This site on a LytR/AlgR family response regulator from Fibrella poses a mixed chemical problem. It is built mostly from strands, and its hydrophobic side chains lie among histidines and acidic residues, so a binder has to cover a greasy surface while finding partners for the polar groups around it.

The target sequence is: MKRVPYKRGEQTFEPENVAYLIGESNYSHVHQVDGEVILSCRNLKWFEDQWPAFVRLHKSALINVNSIAYYATGESNRVVMTDNAELIIARRRVPEVFSLLAAKGITKKEDELAYDDSSSYM

The binder is a 118-residue nanobody that starts as: QVQLVEYGGGSVQAGGYLRLSCVASGSTISTYTMGWYRQAPGKERELVASIFRDVLIRYADSVKGRFTISRDNAKNTVYLQMNSLKPEDTAVYYCAARRLPSSAPDYWGQGTQVTVSS

Computed backbone of the complex, before any changes:
């Protein structure tokens, strides 16, 4: 796994140290595995093009599969990261992402049913 | 410049539910991390749930599976659906907004009381 190439004044990232990235306008919030969050002037596409092992969940979310604890269905379709962050999977991406995560052997969990249905018996 | 107002607090029996709303004015909340915090008497204020860019969500362990944070950017509003309420959830609940994920909140609402009776 290769470092992002260095350029003058540009911050470099080692992919194995990055847990996930959240896009904001033209910037990326780079969430590192050590809990640090670093703002990068590169957008998610720039990282996605260089890190093919990362998975795009959402227009605003790109994740490292090695930092996934499990994925879940029910109230929402999401990935839960090892730091307990929950990342929403865009509806149109759900079939592809679930298939990819299942193929990698990542644990799937299902949410408990909402209490509102239960409260109709009371 | 952001003003936050919480709605929906009140008293409910254990096992019940409430939905809190946080209406923002002065600026759009779409670029902020929005959060719900709570403070019980004699306790420190704690994060309950946060949401950023409609995609990044966190919950305190004590509420996971029972509470759901959501946002409606068209209404500039954040919600906290609270199900299976316990007496330990009794607190003043605050809406907050922060610009950066790792920073302290820049703006706070006035708070709304939630009381859960056994």
């Amino acid at each position: 796994m290769k470092r992002v190439p260095y350029k003058r004044g540009e911050q470099t990232f080692e992919p194995e140290n990055v847990a996930y990235l959240i896009g904001e306008s033209n910037y990326s919030h780079v969430h590192q595995v050590d809990g640090e969050v670093i703002l990068s002037c590169r957008n998610l596409k720039w990282f996605e093009d260089q890190w093919p092992a990362f998975v795009r969940l959402h227009k605003s979310a790109l994740i490292n599969v090695n930092s996934i604890a499990y994925y879940a269905t029910g109230e929402s379709n999401r990935v839960v990261m090892t730091d307990n962050a929950e990342l929403i999977i865009a509806r149109r991406r759900v079939p592809e992402v679930f298939s990819l995560l299942a193929a990698k052997g990542i644990t799937k969990k299902e949410d408990e049913l909402a209490y509102d249905d239960s409260s109709s018996y009371m | 410049q952001v003003q936050l107002v919480e709605y929906g607090g009140g008293s409910v029996q254990a096992g019940g539910y409430l939905r809190l709303s946080c209406v923002a004015s002065g600026s759009t909340i779409s670029t902020y991390t929005m959060g719900w915090y709570r403070q019980a008497p004699g306790k420190e204020r704690e994060l309950v749930a946060s949401i950023f860019r409609d995609v990044l969500i966190r919950y305190a362990d004590s509420v996971k599976g029972r509470f759901t944070i959501s946002r409606d950017n068209a209404k500039n509003t954040v919600y906290l659906q609270m199900n299976s309420l316990k007496p330990e959830d009794t607190a003043v609940y605050y809406c907050a907004a922060r610009r950066l994920p790792s920073s302290a909140p820049d703006y706070w609402g006035q708070g709304t009381q939630v009381t859960v009776s056994s």

All structures and binding effects here are model predictions, and experiments might show something different. Residues are numbered sequentially along each chain, without an antibody numbering scheme.

At the start, CDR2 supplies most of the interface. The backbones of binder Val55 and Ile57 hydrogen bond to those of target Ile88 and Glu86, as neighbouring strands do. Binder Phe52, Arg53, Val55 and Leu56 gather around target Ile22, and binder Arg58 forms a salt bridge with target Asp83. Each variant is made from the best design so far, the incumbent, and compared with it. Mutations are always in the binder.

Thr31 to His with Ile57 to Pro, placed in the starting design, shifts predicted binding very unfavorably. Thr31 only grazes target Glu86's distant neighbour on the site, Glu24, while Ile57 bonds to the backbone of target Glu86 and rests against Ile88. The variant has no reliable pose. Proline lacks an amide hydrogen and probably disrupts the strand pairing, though the histidine may contribute.

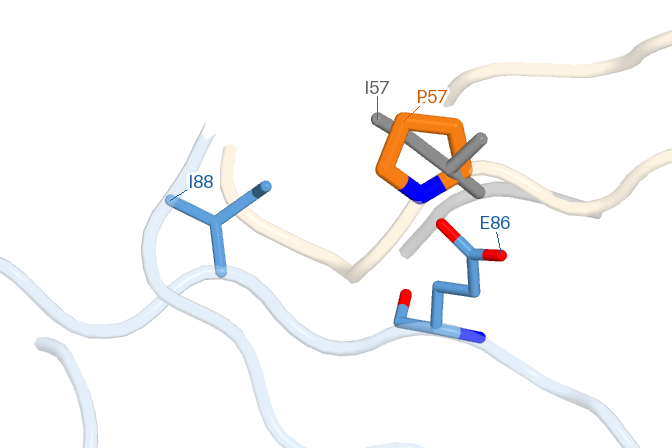
Ile57 to Pro is laid onto the earlier pose, with the old side chain gray, the new one orange, and target Glu86 and Ile88 blue. These views use one predicted model apiece and draw its polar contacts as dashes; the text goes by what most predictions agree on, which may be fewer bonds.

For Asp54 to Tyr with Arg58 to Lys, the predicted change in binding is a large decrease. Asp54 hardly reaches the target, but Arg58 hydrogen bonds to target Tyr20 and the Asp83 backbone, besides making its salt bridge. No dependable complex emerges. Lysine keeps the charge, yet may be unable to reproduce the bonding of arginine's broad guanidinium group.

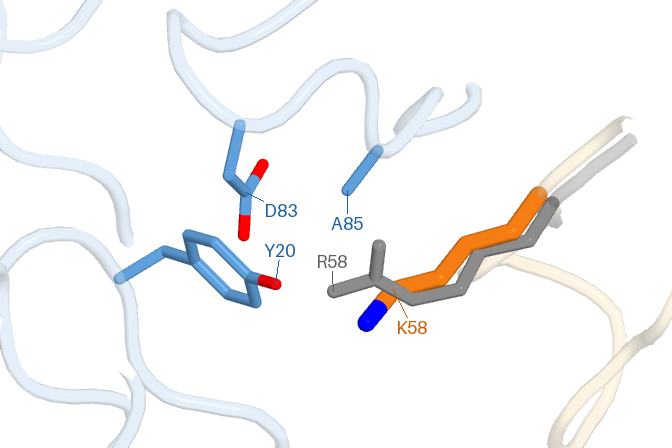
Arg58 to Lys is shown with target Tyr20, Asp83 and Ala85.

Between the incumbent and a variant carrying Phe52 to Gly and Tyr59 to Phe, the better predicted binder is the incumbent, by far. Phe52 covers target Ile22 and His29, and Tyr59 lies against target Glu86. The variant cannot be placed with confidence. Removing a whole ring seems costlier than removing a hydroxyl, but the effects are not separated.

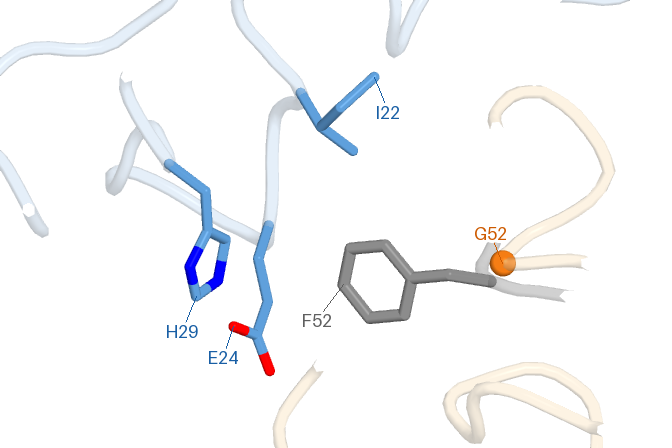
Phe52 to Gly is shown with target Ile22, Glu24 and His29.

With Phe52 to Asp and Arg99 to Phe, the binder is predicted to hold the target much less firmly. Asp52 only brushes target Ile22, and binder Arg53 loses that residue as the pose moves. Position 99 makes no lasting contact either way. A short carboxylate is plausibly a poor cover for a hydrophobic patch near target Glu24.

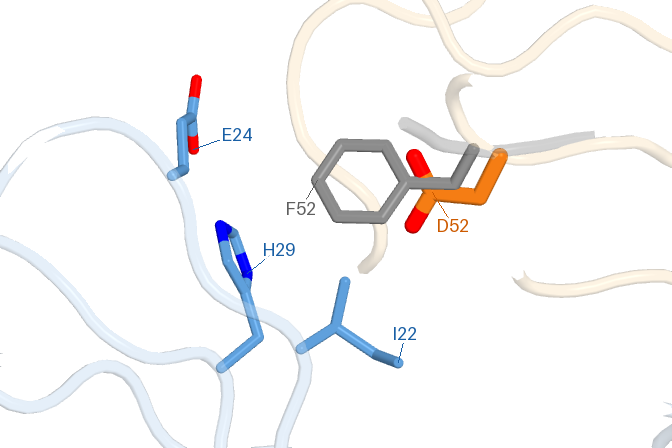
Phe52 to Asp appears beside target Ile22, Glu24 and His29.

Introducing Thr31 to Ser, Thr33 to Leu, Arg53 to Gly and Ala104 to Val shifts predicted binding favorably. Position 31 still grazes target Glu24, positions 33 and 104 make no steady contact, and Gly53 gives up target Ile22. In the adjusted pose, binder Asp54 hydrogen bonds to target His58 and binder Leu100 meets target His29, while binder Val55 stops packing against target Ile88. The benefit looks indirect, perhaps a reseating of the loops. All four mutations are carried forward.

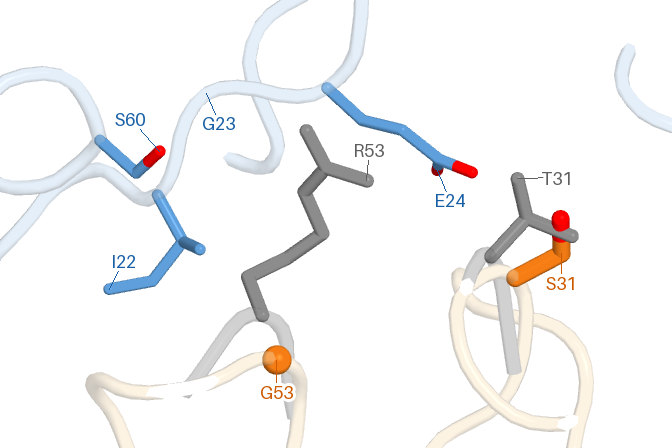
Arg53 to Gly and Thr31 to Ser are shown with target Ile22, Gly23, Glu24 and Ser60.

For Arg99 to Pro with Ser102 to Asp, the computed change in binding is a decrease. Neither position holds the target before or after, yet the pose moves, breaking the bond from binder Asp54 to target His58 and the salt bridge from binder Lys64 to target Glu86. A stiffer, more negative CDR3 may disturb contacts at a distance.

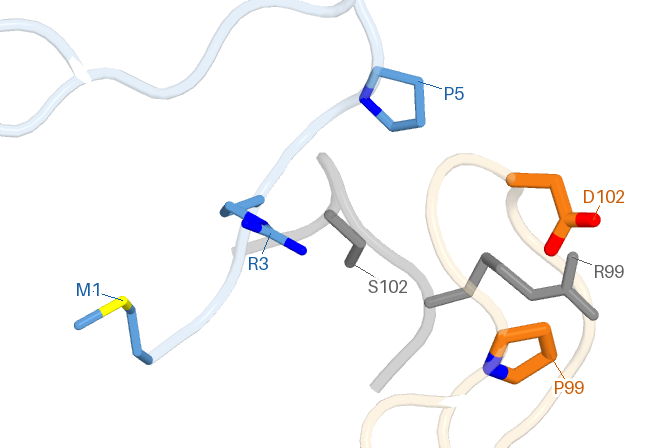
Arg99 to Pro and Ser102 to Asp appear with target Met1, Arg3 and Pro5.

Against a variant with Asp54 to Ile, Leu100 to Tyr, Pro101 to Gly and Ser102 to Gly, the incumbent is the better predicted binder. Tyr100 adds packing and a hydrogen bond with target His31. However, Ile54 can only lean on target His58, and Gly101 loses proline's contact with target Val37. Those losses, along with the flexibility of consecutive glycines, may outweigh the new contacts.

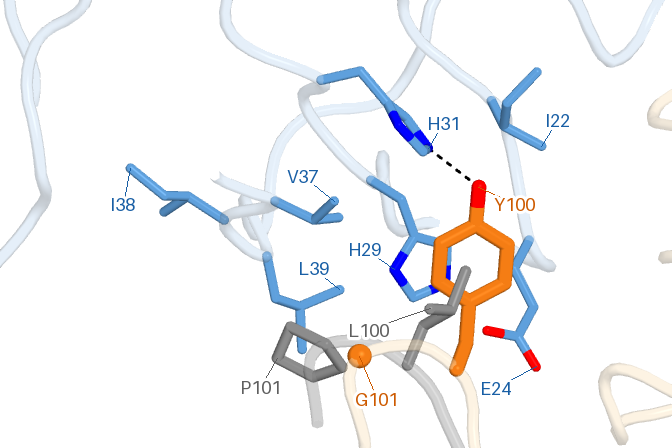
Leu100 to Tyr and Pro101 to Gly are shown near target His29, His31 and Val37.

With Phe52 to Asn, Val55 to Tyr, Ile57 to Tyr and Arg99 to Trp, the binder is expected to grip far less firmly. No credible pose remains. The variant removes the ring lying on target Ile22 and Glu24 while enlarging both strand-pairing residues, and either change could unseat CDR2.

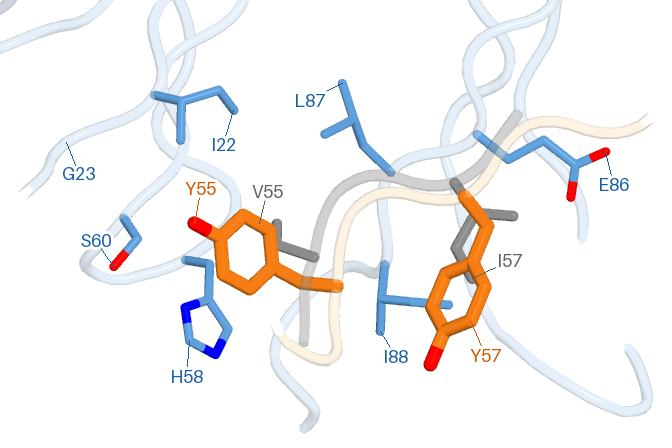
Val55 to Tyr and Ile57 to Tyr appear with target Ile22, His58, Glu86 and Ile88.

Placing Leu56 to Tyr, Tyr59 to Leu, Arg99 to Val and Leu100 to Phe in the incumbent shifts predicted binding sharply for the worse. Tyr56 keeps leucine's partners and adds target Ala85, and Phe100 adds target Val37, but Leu59 scarcely reaches target Glu86. Binder Asp54, Val55 and Arg58 lose their respective contacts with target His58, Ile22 and Ala85. The larger ring at 56 may be crowding its neighbours.

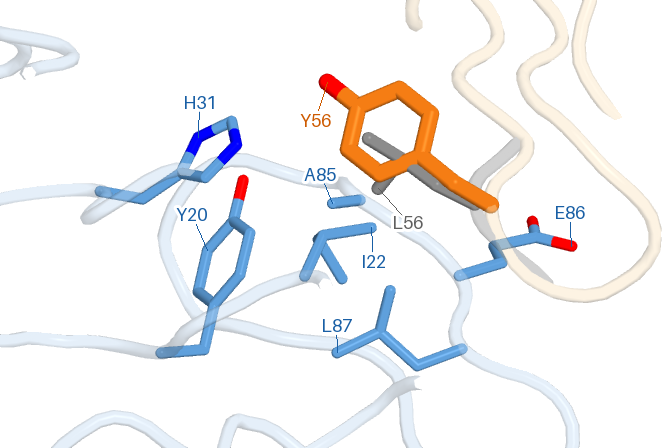
Leu56 to Tyr is shown among target Tyr20, Ile22, Ala85 and Leu87.

The modelled effect of Asp54 to Gly with Ser102 to Tyr is a decrease in binding. Glycine forfeits the hydrogen bond to target His58 and only skims Ile88, while position 102 stays unengaged. The lost bond is the simplest explanation, and renewed packing of binder Val55 against target Ile88 does not appear to compensate.

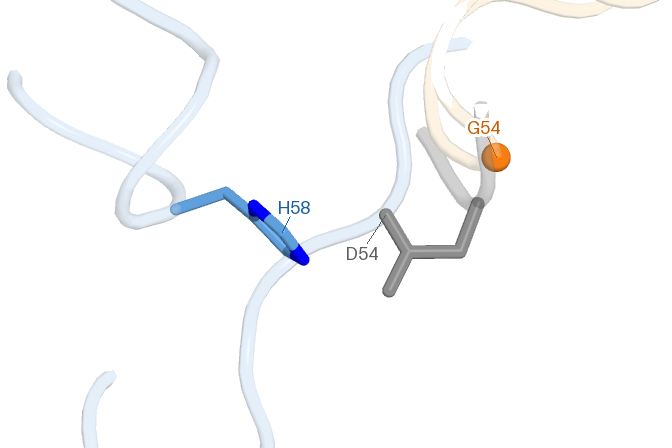
Asp54 to Gly is shown beside target His58.

Between the incumbent and a variant with Arg98 to Ala and Leu100 to Tyr, the better predicted binder is the variant. Tyr100 keeps leucine's contact with target His29 and adds packing and a hydrogen bond with His31. A ring with a polar tip seems well matched to these histidines, although position 98, which has no steady contact, could act through loop shape. The pose shifts, parting binder Leu56 from target Tyr20 and binder Lys64 from target Glu86. Both mutations join the incumbent.

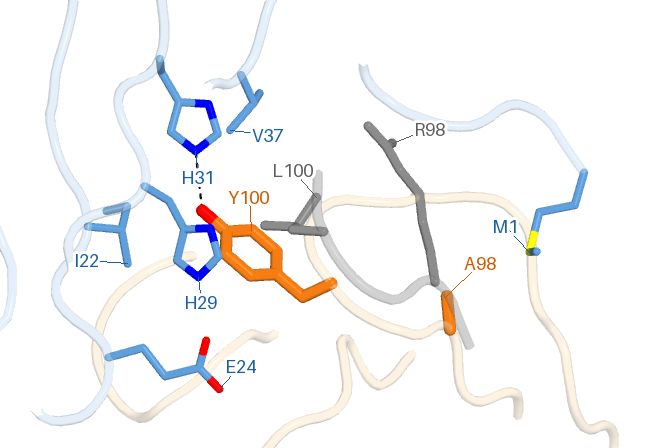
Leu100 to Tyr and Arg98 to Ala appear with target Ile22, His29, His31 and Val37.

With Asp54 to Thr and Asp106 to Glu, the binder is predicted to hold less firmly. Thr54 loses the hydrogen bond to target His58, and position 106 remains out of steady contact. As the pose moves, binder Tyr100 also loses its packing with target His29 and its bond to His31. A hydroxyl apparently does not replace the carboxylate at 54.

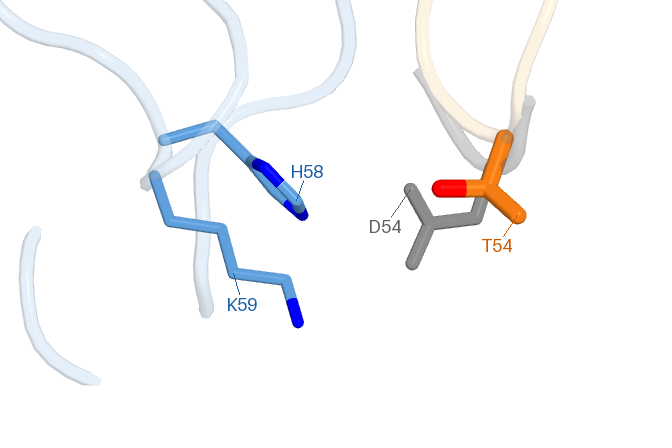
Asp54 to Thr is shown with target His58 and Lys59.

Together, Val55 to Ile, Leu56 to Ile, Tyr59 to Gln and Tyr100 to Lys move predicted binding very unfavorably. The variant finds no trustworthy pose. Lysine removes the ring that meets target His29 and His31, and the isoleucines alter bulk and branching against target His58, Ile22 and Leu87. Even these conservative swaps may matter in a close fit, but none can be singled out.

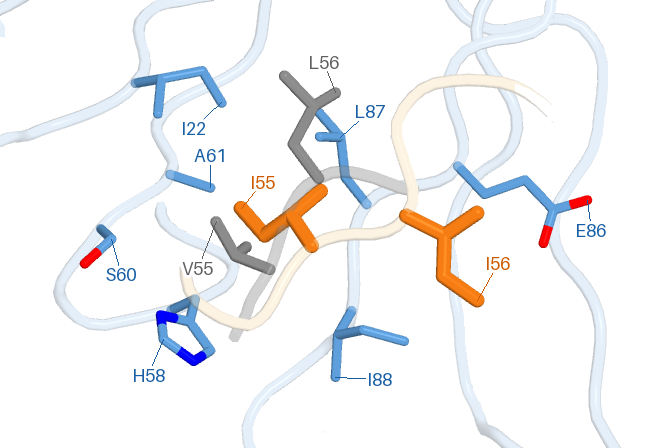
Val55 to Ile and Leu56 to Ile are laid onto the earlier pose near target Ile22, His58, Leu87 and Ile88.

For Arg58 to Leu with Pro101 to Phe, computed binding falls steeply. Phe101 retains proline's contacts with target Val4, His29 and Val37 and adds Leu39. Leu58 still touches target Ala85, but has neither the salt bridge nor the hydrogen bond to Asp83. Extra hydrophobic contact seems unable to pay for losing that polar anchor.

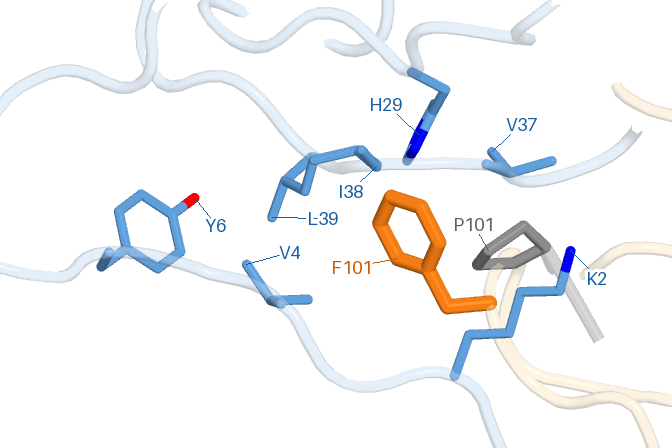
Pro101 to Phe appears among target Val4, His29, Val37 and Leu39.

Compared with a variant bearing Val55 to Tyr and Tyr59 to Trp, the incumbent is predicted to bind better. Tyr55 keeps the backbone bond and spreads onto target Ile22, Ser60 and Ile88, and Trp59 hydrogen bonds to target Glu86. In the altered pose, though, binder Phe52 leaves target Ile22 and Glu24, and binder Asp54 loses target His58. The added bulk probably displaces more useful contacts.

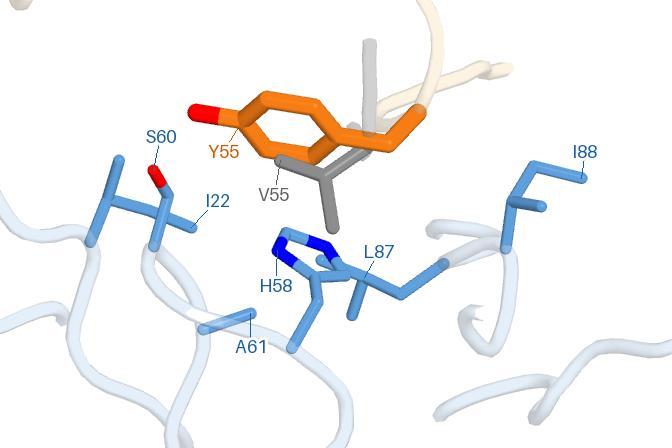
Val55 to Tyr is shown with target Ile22, His58, Ser60 and Ile88.

With Phe52 to Gly, Val55 to Lys, Pro101 to Gly and Asp106 to Thr, the expected hold on the target is far weaker. The pose is too uncertain to interpret. The glycines strip away side chains that cover target Ile22 and Val37, and lysine brings a long, charged chain to the strand pairing, so several causes are plausible.

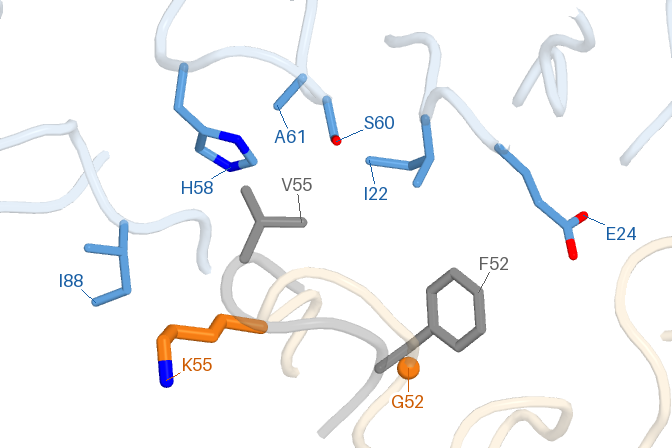
Val55 to Lys and Phe52 to Gly appear with target Ile22, Glu24, His58 and Ile88.

Adding Ser31 to Tyr and Val55 to Ile to the incumbent shifts predicted binding strongly downward. Tyr31, like serine, only grazes target Glu24. Ile55 keeps the backbone bond and reaches target Ile22, Ser60, Ala61 and Ile88, yet binder Asp54 and Tyr100 lose their hydrogen bonds to target His58 and His31. Slightly more bulk at 55 may misalign these bonds, though Tyr31 could share the blame.

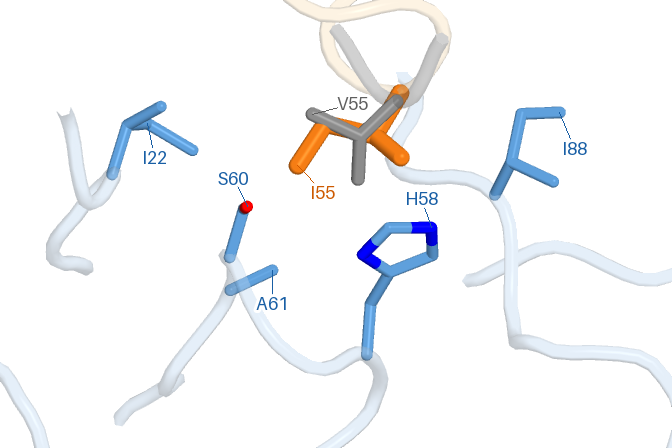
Val55 to Ile is shown among target Ile22, His58, Ser60, Ala61 and Ile88.

For Tyr59 to Arg with Arg99 to Tyr, the predicted change in binding is an increase. Where Tyr59 simply rests on target Glu86, Arg59 forms salt bridges with target Glu75 and Glu86, which appear to outweigh the nearby positive charge of target Arg78. The pose adjusts, and binder Ile57 also packs against target Glu86. Position 99 has no steady contact, so any contribution from it is probably indirect. Both mutations are kept.

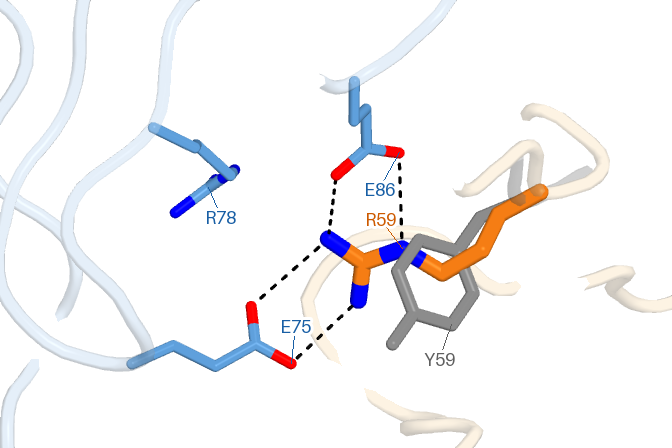
Tyr59 to Arg is shown with target Glu75, Arg78 and Glu86.

This last variant is the best design overall, with a confidently modelled interface and much better predicted binding than the start. It carries Thr31 to Ser, Thr33 to Leu, Arg53 to Gly, Tyr59 to Arg, Arg98 to Ala, Arg99 to Tyr, Leu100 to Tyr and Ala104 to Val.

Its sequence is: QVQLVEYGGGSVQAGGYLRLSCVASGSTISSYLMGWYRQAPGKERELVASIFGDVLIRRADSVKGRFTISRDNAKNTVYLQMNSLKPEDTAVYYCAAAYYPSSVPDYWGQGTQVTVSS

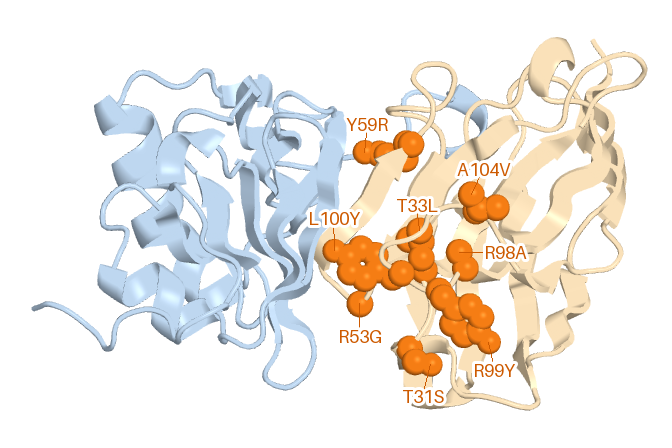
The final complex shows the target in pale blue and the binder in pale orange, with side chains that differ from the start as orange spheres.

The predictions favor a binder that pairs its CDR2 backbone with target Glu86 and Ile88, using the aliphatic run of Val55, Leu56 and Ile57, with aromatic Phe52 over target Ile22. Around that core they favor specific polar partners: a carboxylate at binder position 54 for target His58, arginine at 58 for target Asp83 and Tyr20, and arginine at 59 for target Glu75 and Glu86. In CDR3 they favor Tyr100 against target His29 and His31, with Pro101 on target Val37.

Because every variant combines mutations, these preferences are inferences. They argue against proline in the paired strand, small or polar residues at 52, and extra bulk at 55 or 56. Above all, they disfavor added packing that comes at the expense of the bonds to target His58, His31 or Asp83.